Design review of a minibinder against a Hymenobacter gummosus PRC-barrel domain-containing protein

Target sequence: MIFLLCLALCSCSSYKYGEVESEYVLEGDATDVLPTVERWLKGYRGKIESVSEDEIKANIAIDNGSVGYLCDVTIQIDNGKVNIKTGVKDIVMPHNLVITDEEAVIKSTKIEVMKLIHEPLLSKINQK

Starting binder, 69 residues: SEEDEEYKKAYKEMMEIVKKNKGKESVEMELEIMGKTIKMEVINPEDMLKEPDKDFFEIFKAIMKIYVQ

Predicted starting complex, target first:
Amino acid sequence: MIFLLCLALCSCSSYKYGEVESEYVLEGDATDVLPTVERWLKGYRGKIESVSEDEIKANIAIDNGSVGYLCDVTIQIDNGKVNIKTGVKDIVMPHNLVITDEEAVIKSTKIEVMKLIHEPLLSKINQK
Amino acid sequence: SEEDEEYKKAYKEMMEIVKKNKGKESVEMELEIMGKTIKMEVINPEDMLKEPDKDFFEIFKAIMKIYVQ
């Protein structure tokens, strides 16, 4: 019981506003995938935290024109697949508005992260 | 349009609540939009009343659309 409680407290670093993971089978050569991802990520406010042979980690700020999202993004390549994982650290709205409905926030965040990050990134990867 | 009128109704309701609570640190509310209940909080409601924003309704509508989709 105490051990399980300690594990739950260690997991308190999970993303309050949601986390989205996508995995895609690459249809072609993976050689240019991470360079393409890195260039795409540099187009946003934030920074690349690390780059390796098979992984990029970054923090970025991105918005849909009205609502901003502060995100941690991890892109990994393994065995012909690309995995994109995005955790939302904060949501920024004008005029001191805060949406307090947790279910609505999680649902909408998943939709917006897919639209703003995962879908465009996959599109860019597949263009090369 | 009928959709715009639903957002206008919700916007007016929010602004009435904000005005009634301008002396508070925050105010919580529930707005009904497109058949959904949106729970929200306005921090320092007096600040919302002070800001000159000619397009605030359009900003409000854009934000609410994210959460009713």
């Amino acid at each position: 019981m105490i051990f399980l409680l300690c594990l739950a407290l260690c997991s308190c670093s999970s993303y309050k506003y949601g986390e989205v993971e996508s995995e895609y089978v690459l249809e072609g050569d993976a050689t240019d995938v991470l360079p393409t991802v890195e260039r795409w990520l540099k187009g946003y406010r934030g920074k690349i935290e690390s780059v390796s042979e098979d992984e990029i980690k970054a923090n970025i700020a991105i918005d849909n024109g009205s609502v901003g999202y502060l995100c941690d993004v991890t892109i990994q390549i393994d065995n012909g697949k690309v995995n994109i994982k995005t955790g939302v650290k904060d949501i920024v709205m004008p005029h001191n508005l805060v949406i307090t409905d947790e279910e609505a926030v999680i649902k909408s965040t998943k939709i917006e992260v897919m639209k703003l990050i995962h879908e465009p990134l996959l599109s860019k990867i597949n263009q090369k | 349009s009928e959709e715009d009128e639903e957002y206008k109704k919700a916007y007016k309701e929010m602004m009435e609540i904000v005005k009634k609570n301008k002396g508070k640190e925050s105010v919580e509310m529930e707005l009904e939009i497109m058949g959904k209940t949106i729970k929200m909080e306005v921090i320092n409601p007096e600040d919302m009343l002070k800001e000159p924003d000619k397009d605030f309704f359009e900003i409000f509508k854009a934000i609410m659309k994210i959460y009713v989709q």

The site centred on the target's Leu97–Ile99 strand, the flanking loops bearing Met93 to Asn96, Thr100 and Asp101, and nearby Val67. A helix contributed Val105, Ser108 and Glu112. The binder paired its second strand with the target's strand and laid its third helix alongside. Nothing was measured in a lab; both the structures and the effects called from them were computed. Each mutant was compared with the parent sequence, meaning the best binder so far.

Mutant 1. The swaps were I38V, I43A and I63W. Ile38 had grazed the target's Ile99, Ile43 had made backbone hydrogen bonds with its Asn96, and Ile63 had rested against its Val67 and Pro94. Introducing them brought a large decline in predicted binding. No reliable pose emerged, though crowding by the bulky tryptophan was one possible cause.

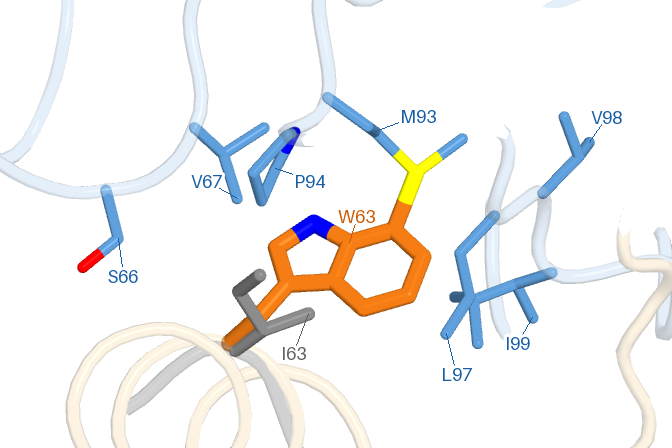
I63W near the target's Val67, Met93 and Pro94, with the old side chain gray, the new one orange and target residues blue. In every panel, a dashed line is a polar contact in that particular model; the text goes by what most predictions agree on, which may be fewer bonds.

Mutant 2. This combined E41P, V42A and D53E. Glu41 had paired backbones with the target's Val98, Val42 had skimmed its His95 to Leu97, and Asp53 had hydrogen-bonded to its His95. Given these swaps, the binder was expected to bind far worse. Its placement was uncertain. Proline lacks a backbone NH and may have broken the strand pairing.

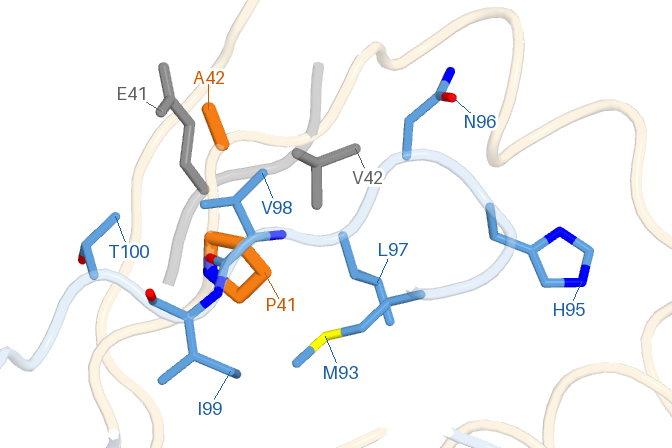
E41P and V42A overlaid on the parent's pose, beside the target's His95 to Thr100.

Mutant 3. V42M was joined by Q69M, replacing a terminal glutamine that had touched the target's Ile111 and hydrogen-bonded to its Glu112 and Lys115. Mutant versus parent, the two were predicted to bind about equally. Met42 stayed peripheral, while Met69 traded those contacts for a backbone hydrogen bond to the target's Lys107. The glutamine's bonds seemed dispensable.

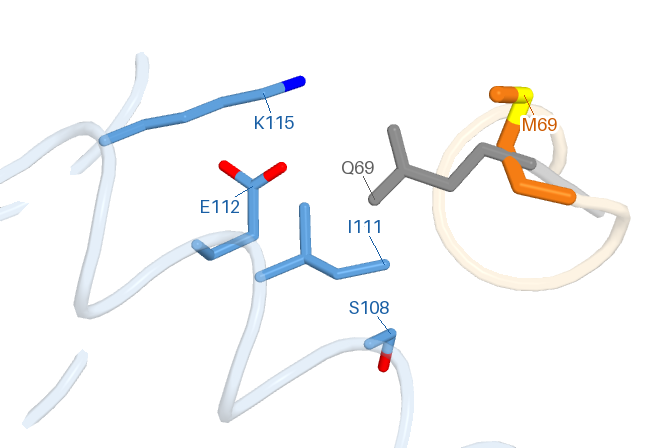
Q69M beside the target's Ile111, Glu112 and Lys115.

Mutant 4. The swaps were K39H, V42H and F56Y. Lys39 had paired backbones with the target's Thr100 and touched its Asp101, Val42 had made only light contact, and Phe56 had leaned on its His95. With these, computed binding came out far weaker. The model found no dependable arrangement, leaving the cause unresolved.

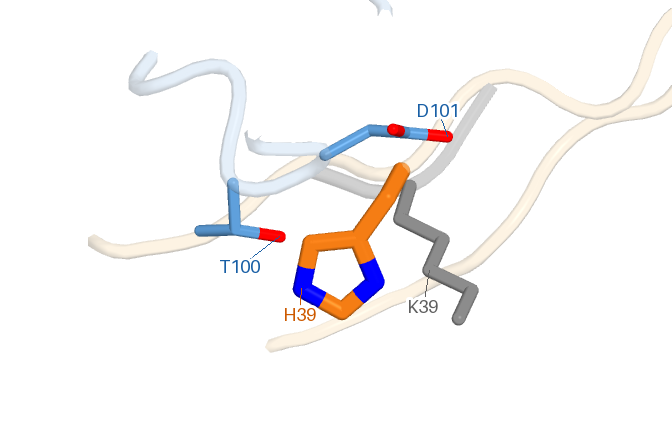
K39H overlaid on the parent's pose, near the target's Thr100 and Asp101.

Mutant 5. M40K, E41K and M48F came together. Met40 had covered the target's Leu97 and Ile99, Glu41 had paired with its Val98, and Met48 had touched its His95 and Leu97. Binding was assessed as much weaker in the prediction. No pose was trustworthy, but putting Lys40's charge against hydrophobic side chains was plausibly costly.

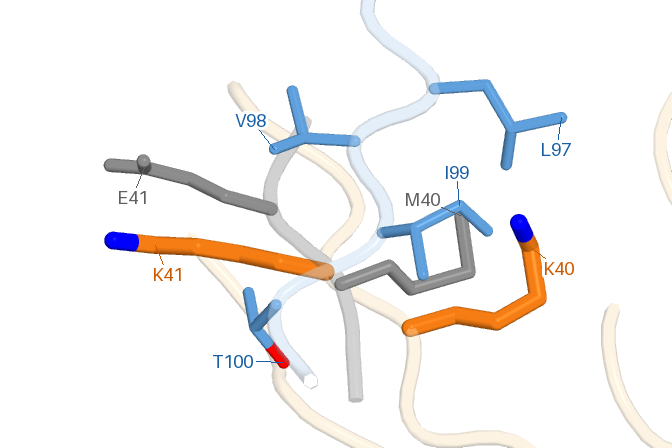
M40K and E41K along the target's Leu97 to Thr100.

Mutant 6. E41R, at the position paired with the target's Val98, came with Y67N. Tyr67 had nestled among the target's Met93, Ile99, Val105 and Ser108. The forecast was that the pair greatly weakened binding. Arg41 kept the pairing and reached the target's Thr100. Asn67 touched Ile99 and hydrogen-bonded to Ser108 but left Met93 and Val105, probably a poor exchange for a ring filling that mostly nonpolar pocket.

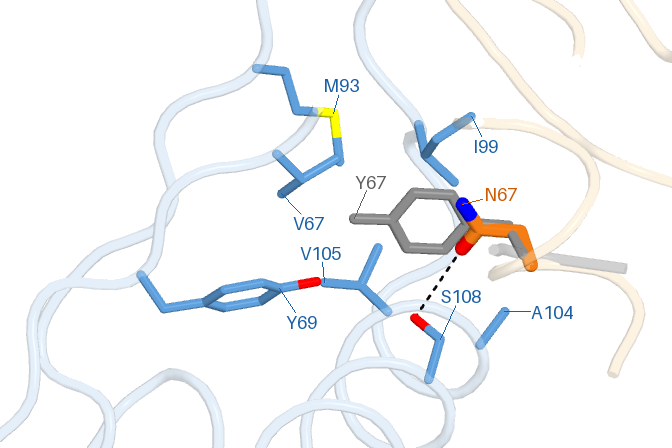
Y67N among the target's Met93, Ile99, Val105 and Ser108.

Mutant 7. The swaps were K39R, E41G and N44R. Lys39 and Glu41 had paired with the target's Thr100 and Val98, and Asn44 had brushed its Asn96. Introducing them gave a steep decline in modelled binding. The complex could not be placed with confidence; flexible glycine may have loosened the pairing strand.

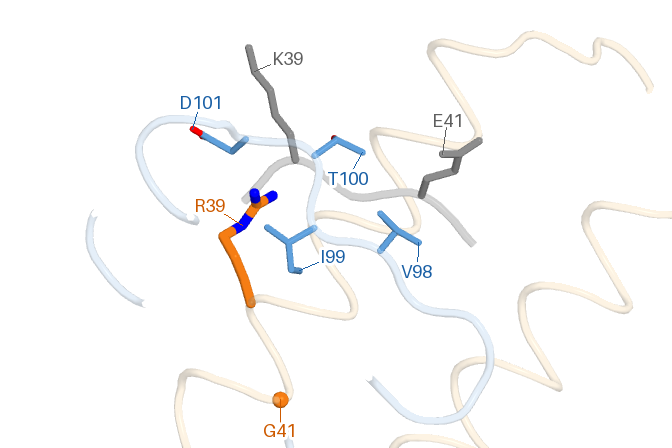
K39R and E41G overlaid on the parent's pose, opposite the target's Val98 to Asp101.

Mutant 8. E41R and V42I changed the strand facing the target's Leu97 and Val98, and E51K replaced a hydrogen-bond partner of its His95. Given these, the binder was expected to bind much as before. Arg41 again reached the target's Thr100 and Ile42 met its Leu97, while Lys51 made no lasting contact. Gains may have offset losses. The tolerance of Arg41 here pointed to Y67N as the problem in mutant 6.

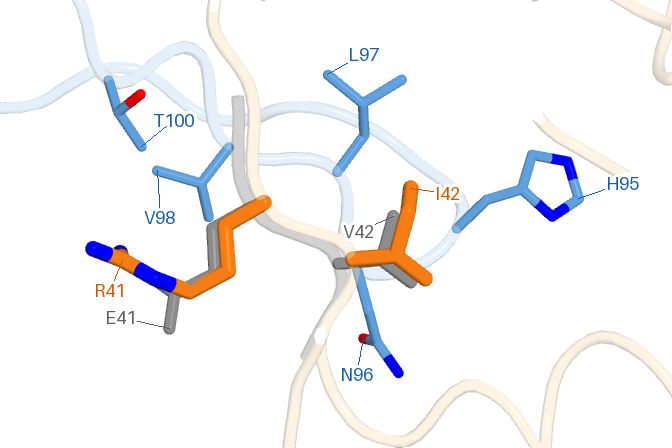
E41R and V42I beside the target's Leu97, Val98 and Thr100.

Mutant 9. This paired K39Y with I59D. Lys39 had lain against the target's Thr100 and Asp101, and Ile59 had only grazed its Pro94 and His95. Mutant versus parent, the mutant was predicted to bind tighter, and it became the parent sequence. Tyr39 kept the same contacts, while Asp59 hydrogen-bonded to the target's Ser66 and His95. A carboxylate plausibly suited those polar groups, though neither swap was tested alone.

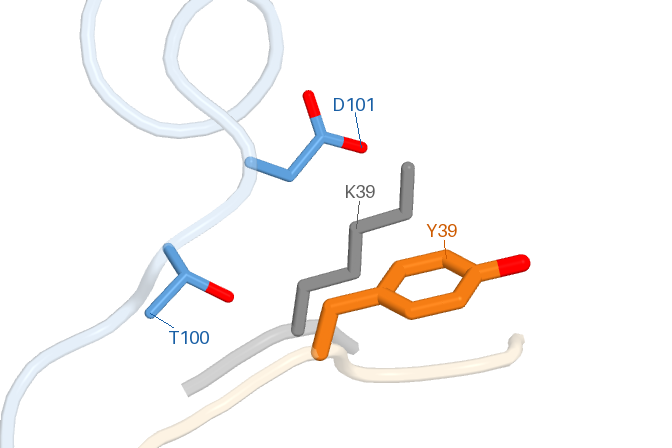
K39Y beside the target's Thr100 and Asp101.

Mutant 10. The swaps were Y39L, A62H and Q69Y. Tyr39 had touched the target's Asp101, Ala62 had skimmed its Ser66, and Gln69 had bonded to its Glu112 and Lys115. With these, predicted binding came out far weaker. Leu39 kept its backbone pairing but left Asp101, and Tyr69 had no stable partner. His62 pressed against the target's Asn64 to Ser66, bonding to the serine, and its bulk may explain why the pose shifted.

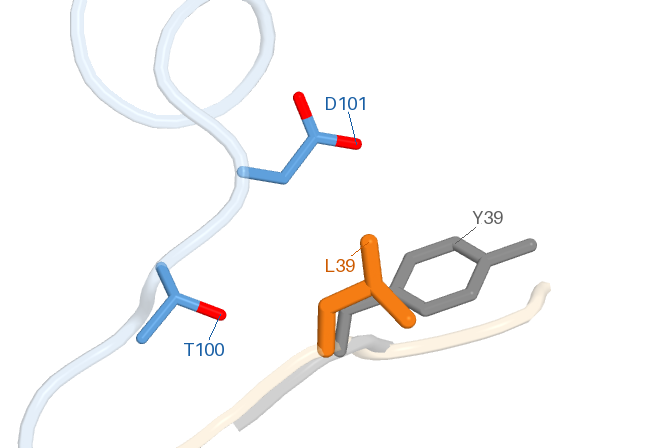
Y39L beside the target's Thr100 and Asp101.

Mutant 11. I43M came with D59G. Ile43 had paired with the target's Asn96 and touched its Val98, and Asp59 had bonded to its Ser66 and His95. Computed binding was assessed as far below the parent's. Met43 kept the pairing but lost Val98, and Gly59 hardly reached His95. Glycine removed both hydrogen bonds and may also have destabilized the binder's helix.

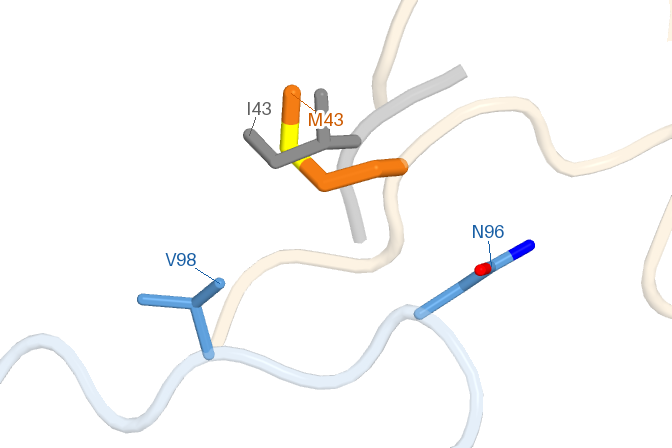
I43M near the target's Asn96 and Val98.

Mutant 12. The swaps were M40N, I63S and I66A. Met40 had covered the target's Leu97 and Ile99, Ile63 its Met93 and Pro94, and Ile66 its Val67 and Glu112. The expectation was that they sharply weakened binding. Asn40 kept both neighbours, but Ser63 lost the target's Met93 and Ala66 its Val67. Smaller or more polar side chains probably buried this hydrophobic surface less well.

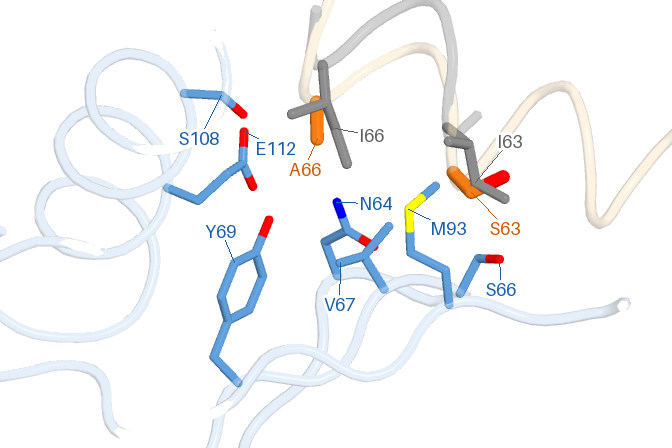
I66A and I63S near the target's Val67, Met93 and Glu112.

Mutant 13. E41R, F56Y and Y67F replaced residues that had met the target's Val98, its His95 and its Met93–Ile99 pocket, respectively. Introducing them brought a decline in predicted binding. All three retained their contacts, and Arg41 added the target's Thr100. The binder's Asp59 and Ile66 lost hydrogen bonds to the target's Ser66 and Ser108, but the contacts did not single out a cause.

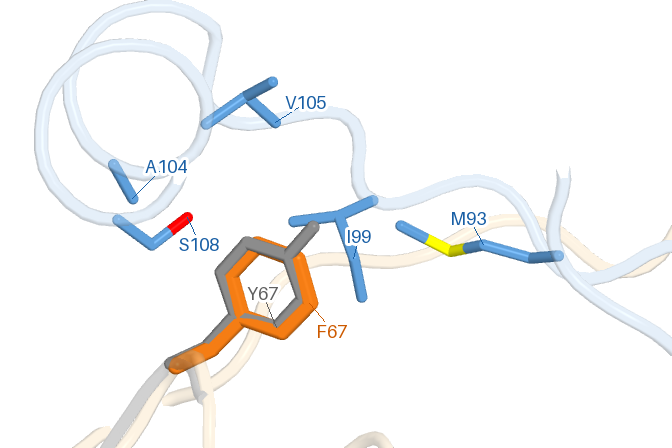
Y67F among the target's Met93, Ile99, Val105 and Ser108.

Mutant 14. This combined E51D, I66M and Y67L. Glu51 had bonded to the target's His95, Ile66 had touched its Val67 and Glu112, and Tyr67 had filled the pocket. Given these, the binder was expected to bind far worse. Met66 kept those two neighbours, the shorter Asp51 lost steady contact, and Leu67 reached only the target's Ile99. Hydrophobicity alone seemed insufficient at binder position 67.

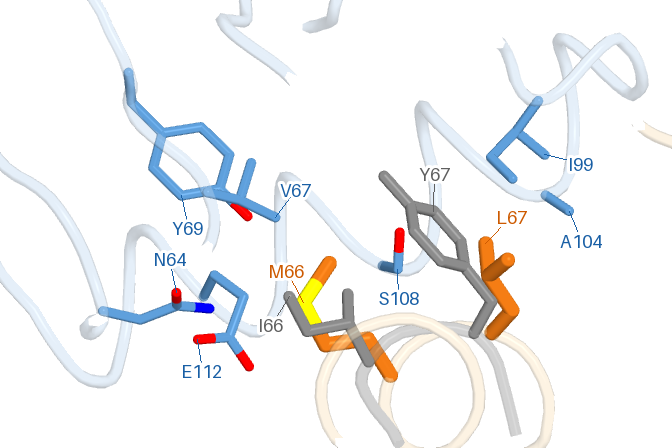
I66M and Y67L near the target's Val67, Ile99, Ser108 and Glu112.

Mutant 15. The swaps were I38L, M40L and Y67F. Ile38 had grazed the target's Ile99, Met40 had covered its Leu97 and Ile99, and Tyr67 had occupied the pocket. Mutant versus parent, the mutant was modelled as binding tighter, and all three were carried forward. Leu38 settled against the target's Ile99 and Asp101, Leu40 kept Ile99 but left Leu97, and Phe67 added Val67 and Ala104. The binder's Tyr39 also paired backbones with the target's Asp101. Fuller nonpolar packing probably helped. The two hydrogen bonds lost in mutant 13 went again, so neither seemed essential.

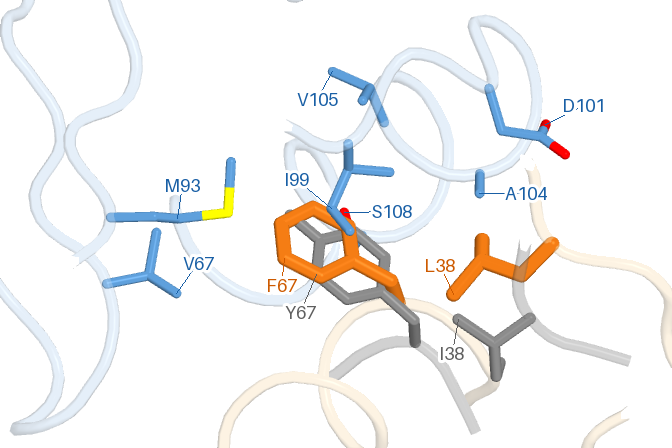
Y67F and I38L near the target's Val67, Ile99, Asp101 and Ala104.

Mutant 16. Y39K, I43L and I66V came together. Tyr39 had paired with the target's Thr100 and Asp101, Ile43 had met its Asn96 and Val98, and Ile66 its Val67 and Glu112. With these, predicted binding came out stronger, making this the parent sequence. All those contacts survived, Leu43 lay closer against Asn96, and the binder's Ile63 regained the target's Met93. The restored Lys39 may have complemented Asp101's charge, although no salt bridge appeared.

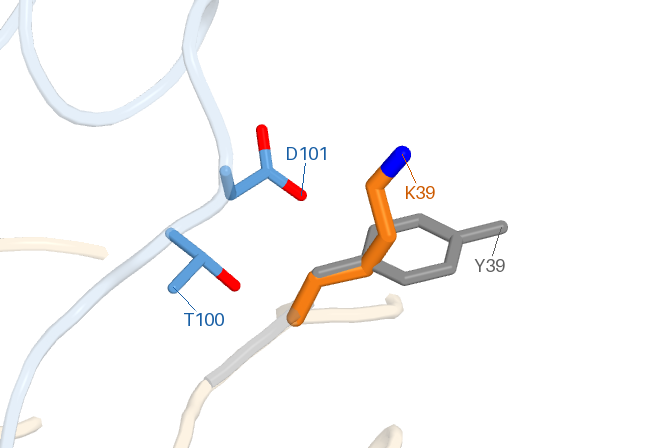
Y39K beside the target's Thr100 and Asp101.

Mutant 17. The swaps were L43Y, I63M and Q69K. Leu43 had touched the target's Asn96 and Val98, Ile63 its Val67, Met93 and Pro94, and Gln69 its Lys107, Ile111 and Glu112. Modelled binding was assessed as weaker than the parent's. Tyr43 kept its backbone bonds but fitted less closely against Asn96, and Met63 exchanged the target's Val67 for Leu97. Lys69 formed a salt bridge with the target's Glu112 but approached its Lys115, where repulsion may have cancelled the benefit.

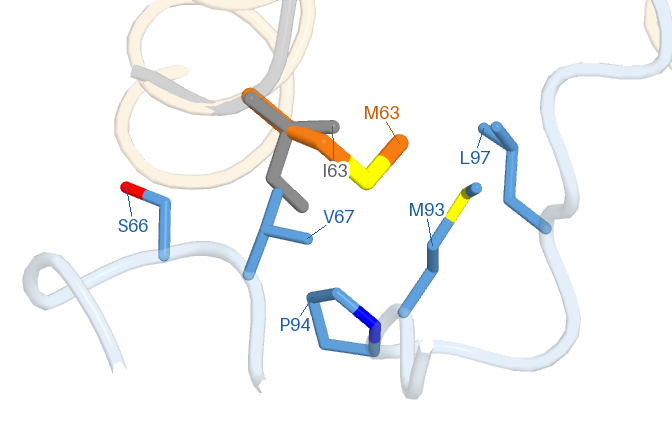
I63M among the target's Val67, Met93, Pro94 and Leu97.

Mutant 18. E41F and E51K replaced the glutamates that had paired with the target's Val98 and bonded to its His95. The prediction was that they severely weakened binding. No credible pose remained. Since E51K had been tolerated in mutant 8, Phe41 was the likelier cause, though the accompanying residues differed.

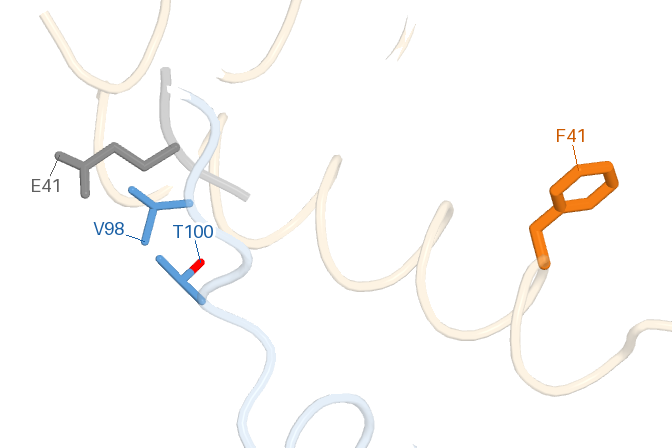
E41F overlaid on the parent's pose, near the target's Val98 and Thr100.

Mutant 19. L38H came with F56Y. Leu38 had rested on the target's Ile99 and Asp101, and Phe56 on its His95. Introducing them produced a large decline in computed binding. His38 made no consistent contact, suggesting a poor match for Ile99. Tyr56 stayed against the target's His95, but the binder's Glu51 lost its hydrogen bond there.

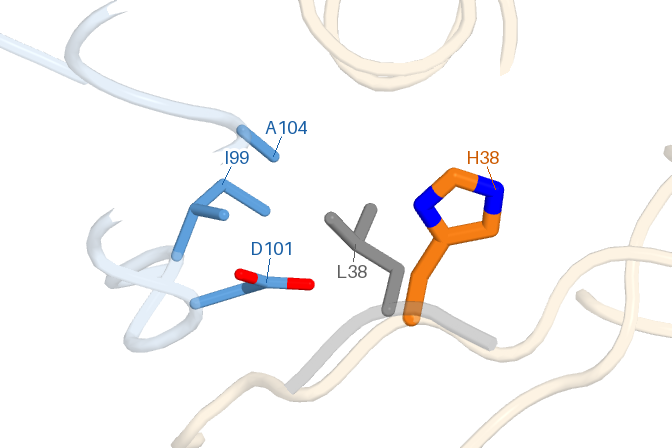
L38H near the target's Ile99, Asp101 and Ala104.

The best design was mutant 16, carrying I38L, M40L, I43L, I59D, I66V and Y67F relative to the start. It had a confidently modelled interface and was predicted to bind far better than the starting binder.

Final sequence: SEEDEEYKKAYKEMMEIVKKNKGKESVEMELEIMGKTLKLEVLNPEDMLKEPDKDFFEDFKAIMKVFVQ

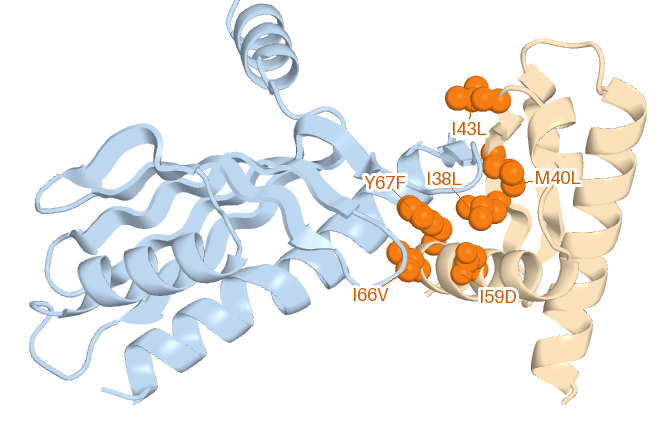
The final complex, with the target pale blue, the binder pale orange and side chains that differ from the start as orange spheres.

The predictions favored a binder strand paired through positions 39, 41 and 43 with the target's Asn96 to Asp101. Lysine or tyrosine served at 39, glutamate or arginine at 41, and leucine or isoleucine at 43. Leucines at 38 and 40 covered the target's Ile99. On the binder's helix, they favored an aromatic ring at 67 in the pocket around the target's Met93, Ile99 and Val105, with Ile63 and Val66 against its Val67. The target's His95 was best met by the binder's Glu51, Phe56 and Asp59, while position 69 appeared less critical.

Because swaps always came in groups, the warnings remained inferences. The predictions disfavored proline, glycine or phenylalanine at binder position 41, polar residues at 38 and 40, and smaller nonaromatic residues at 67. Tyrosine at 56, glycine at 59, histidine at 62 and every replacement for Ile63 likewise appeared only in mutants predicted to bind worse.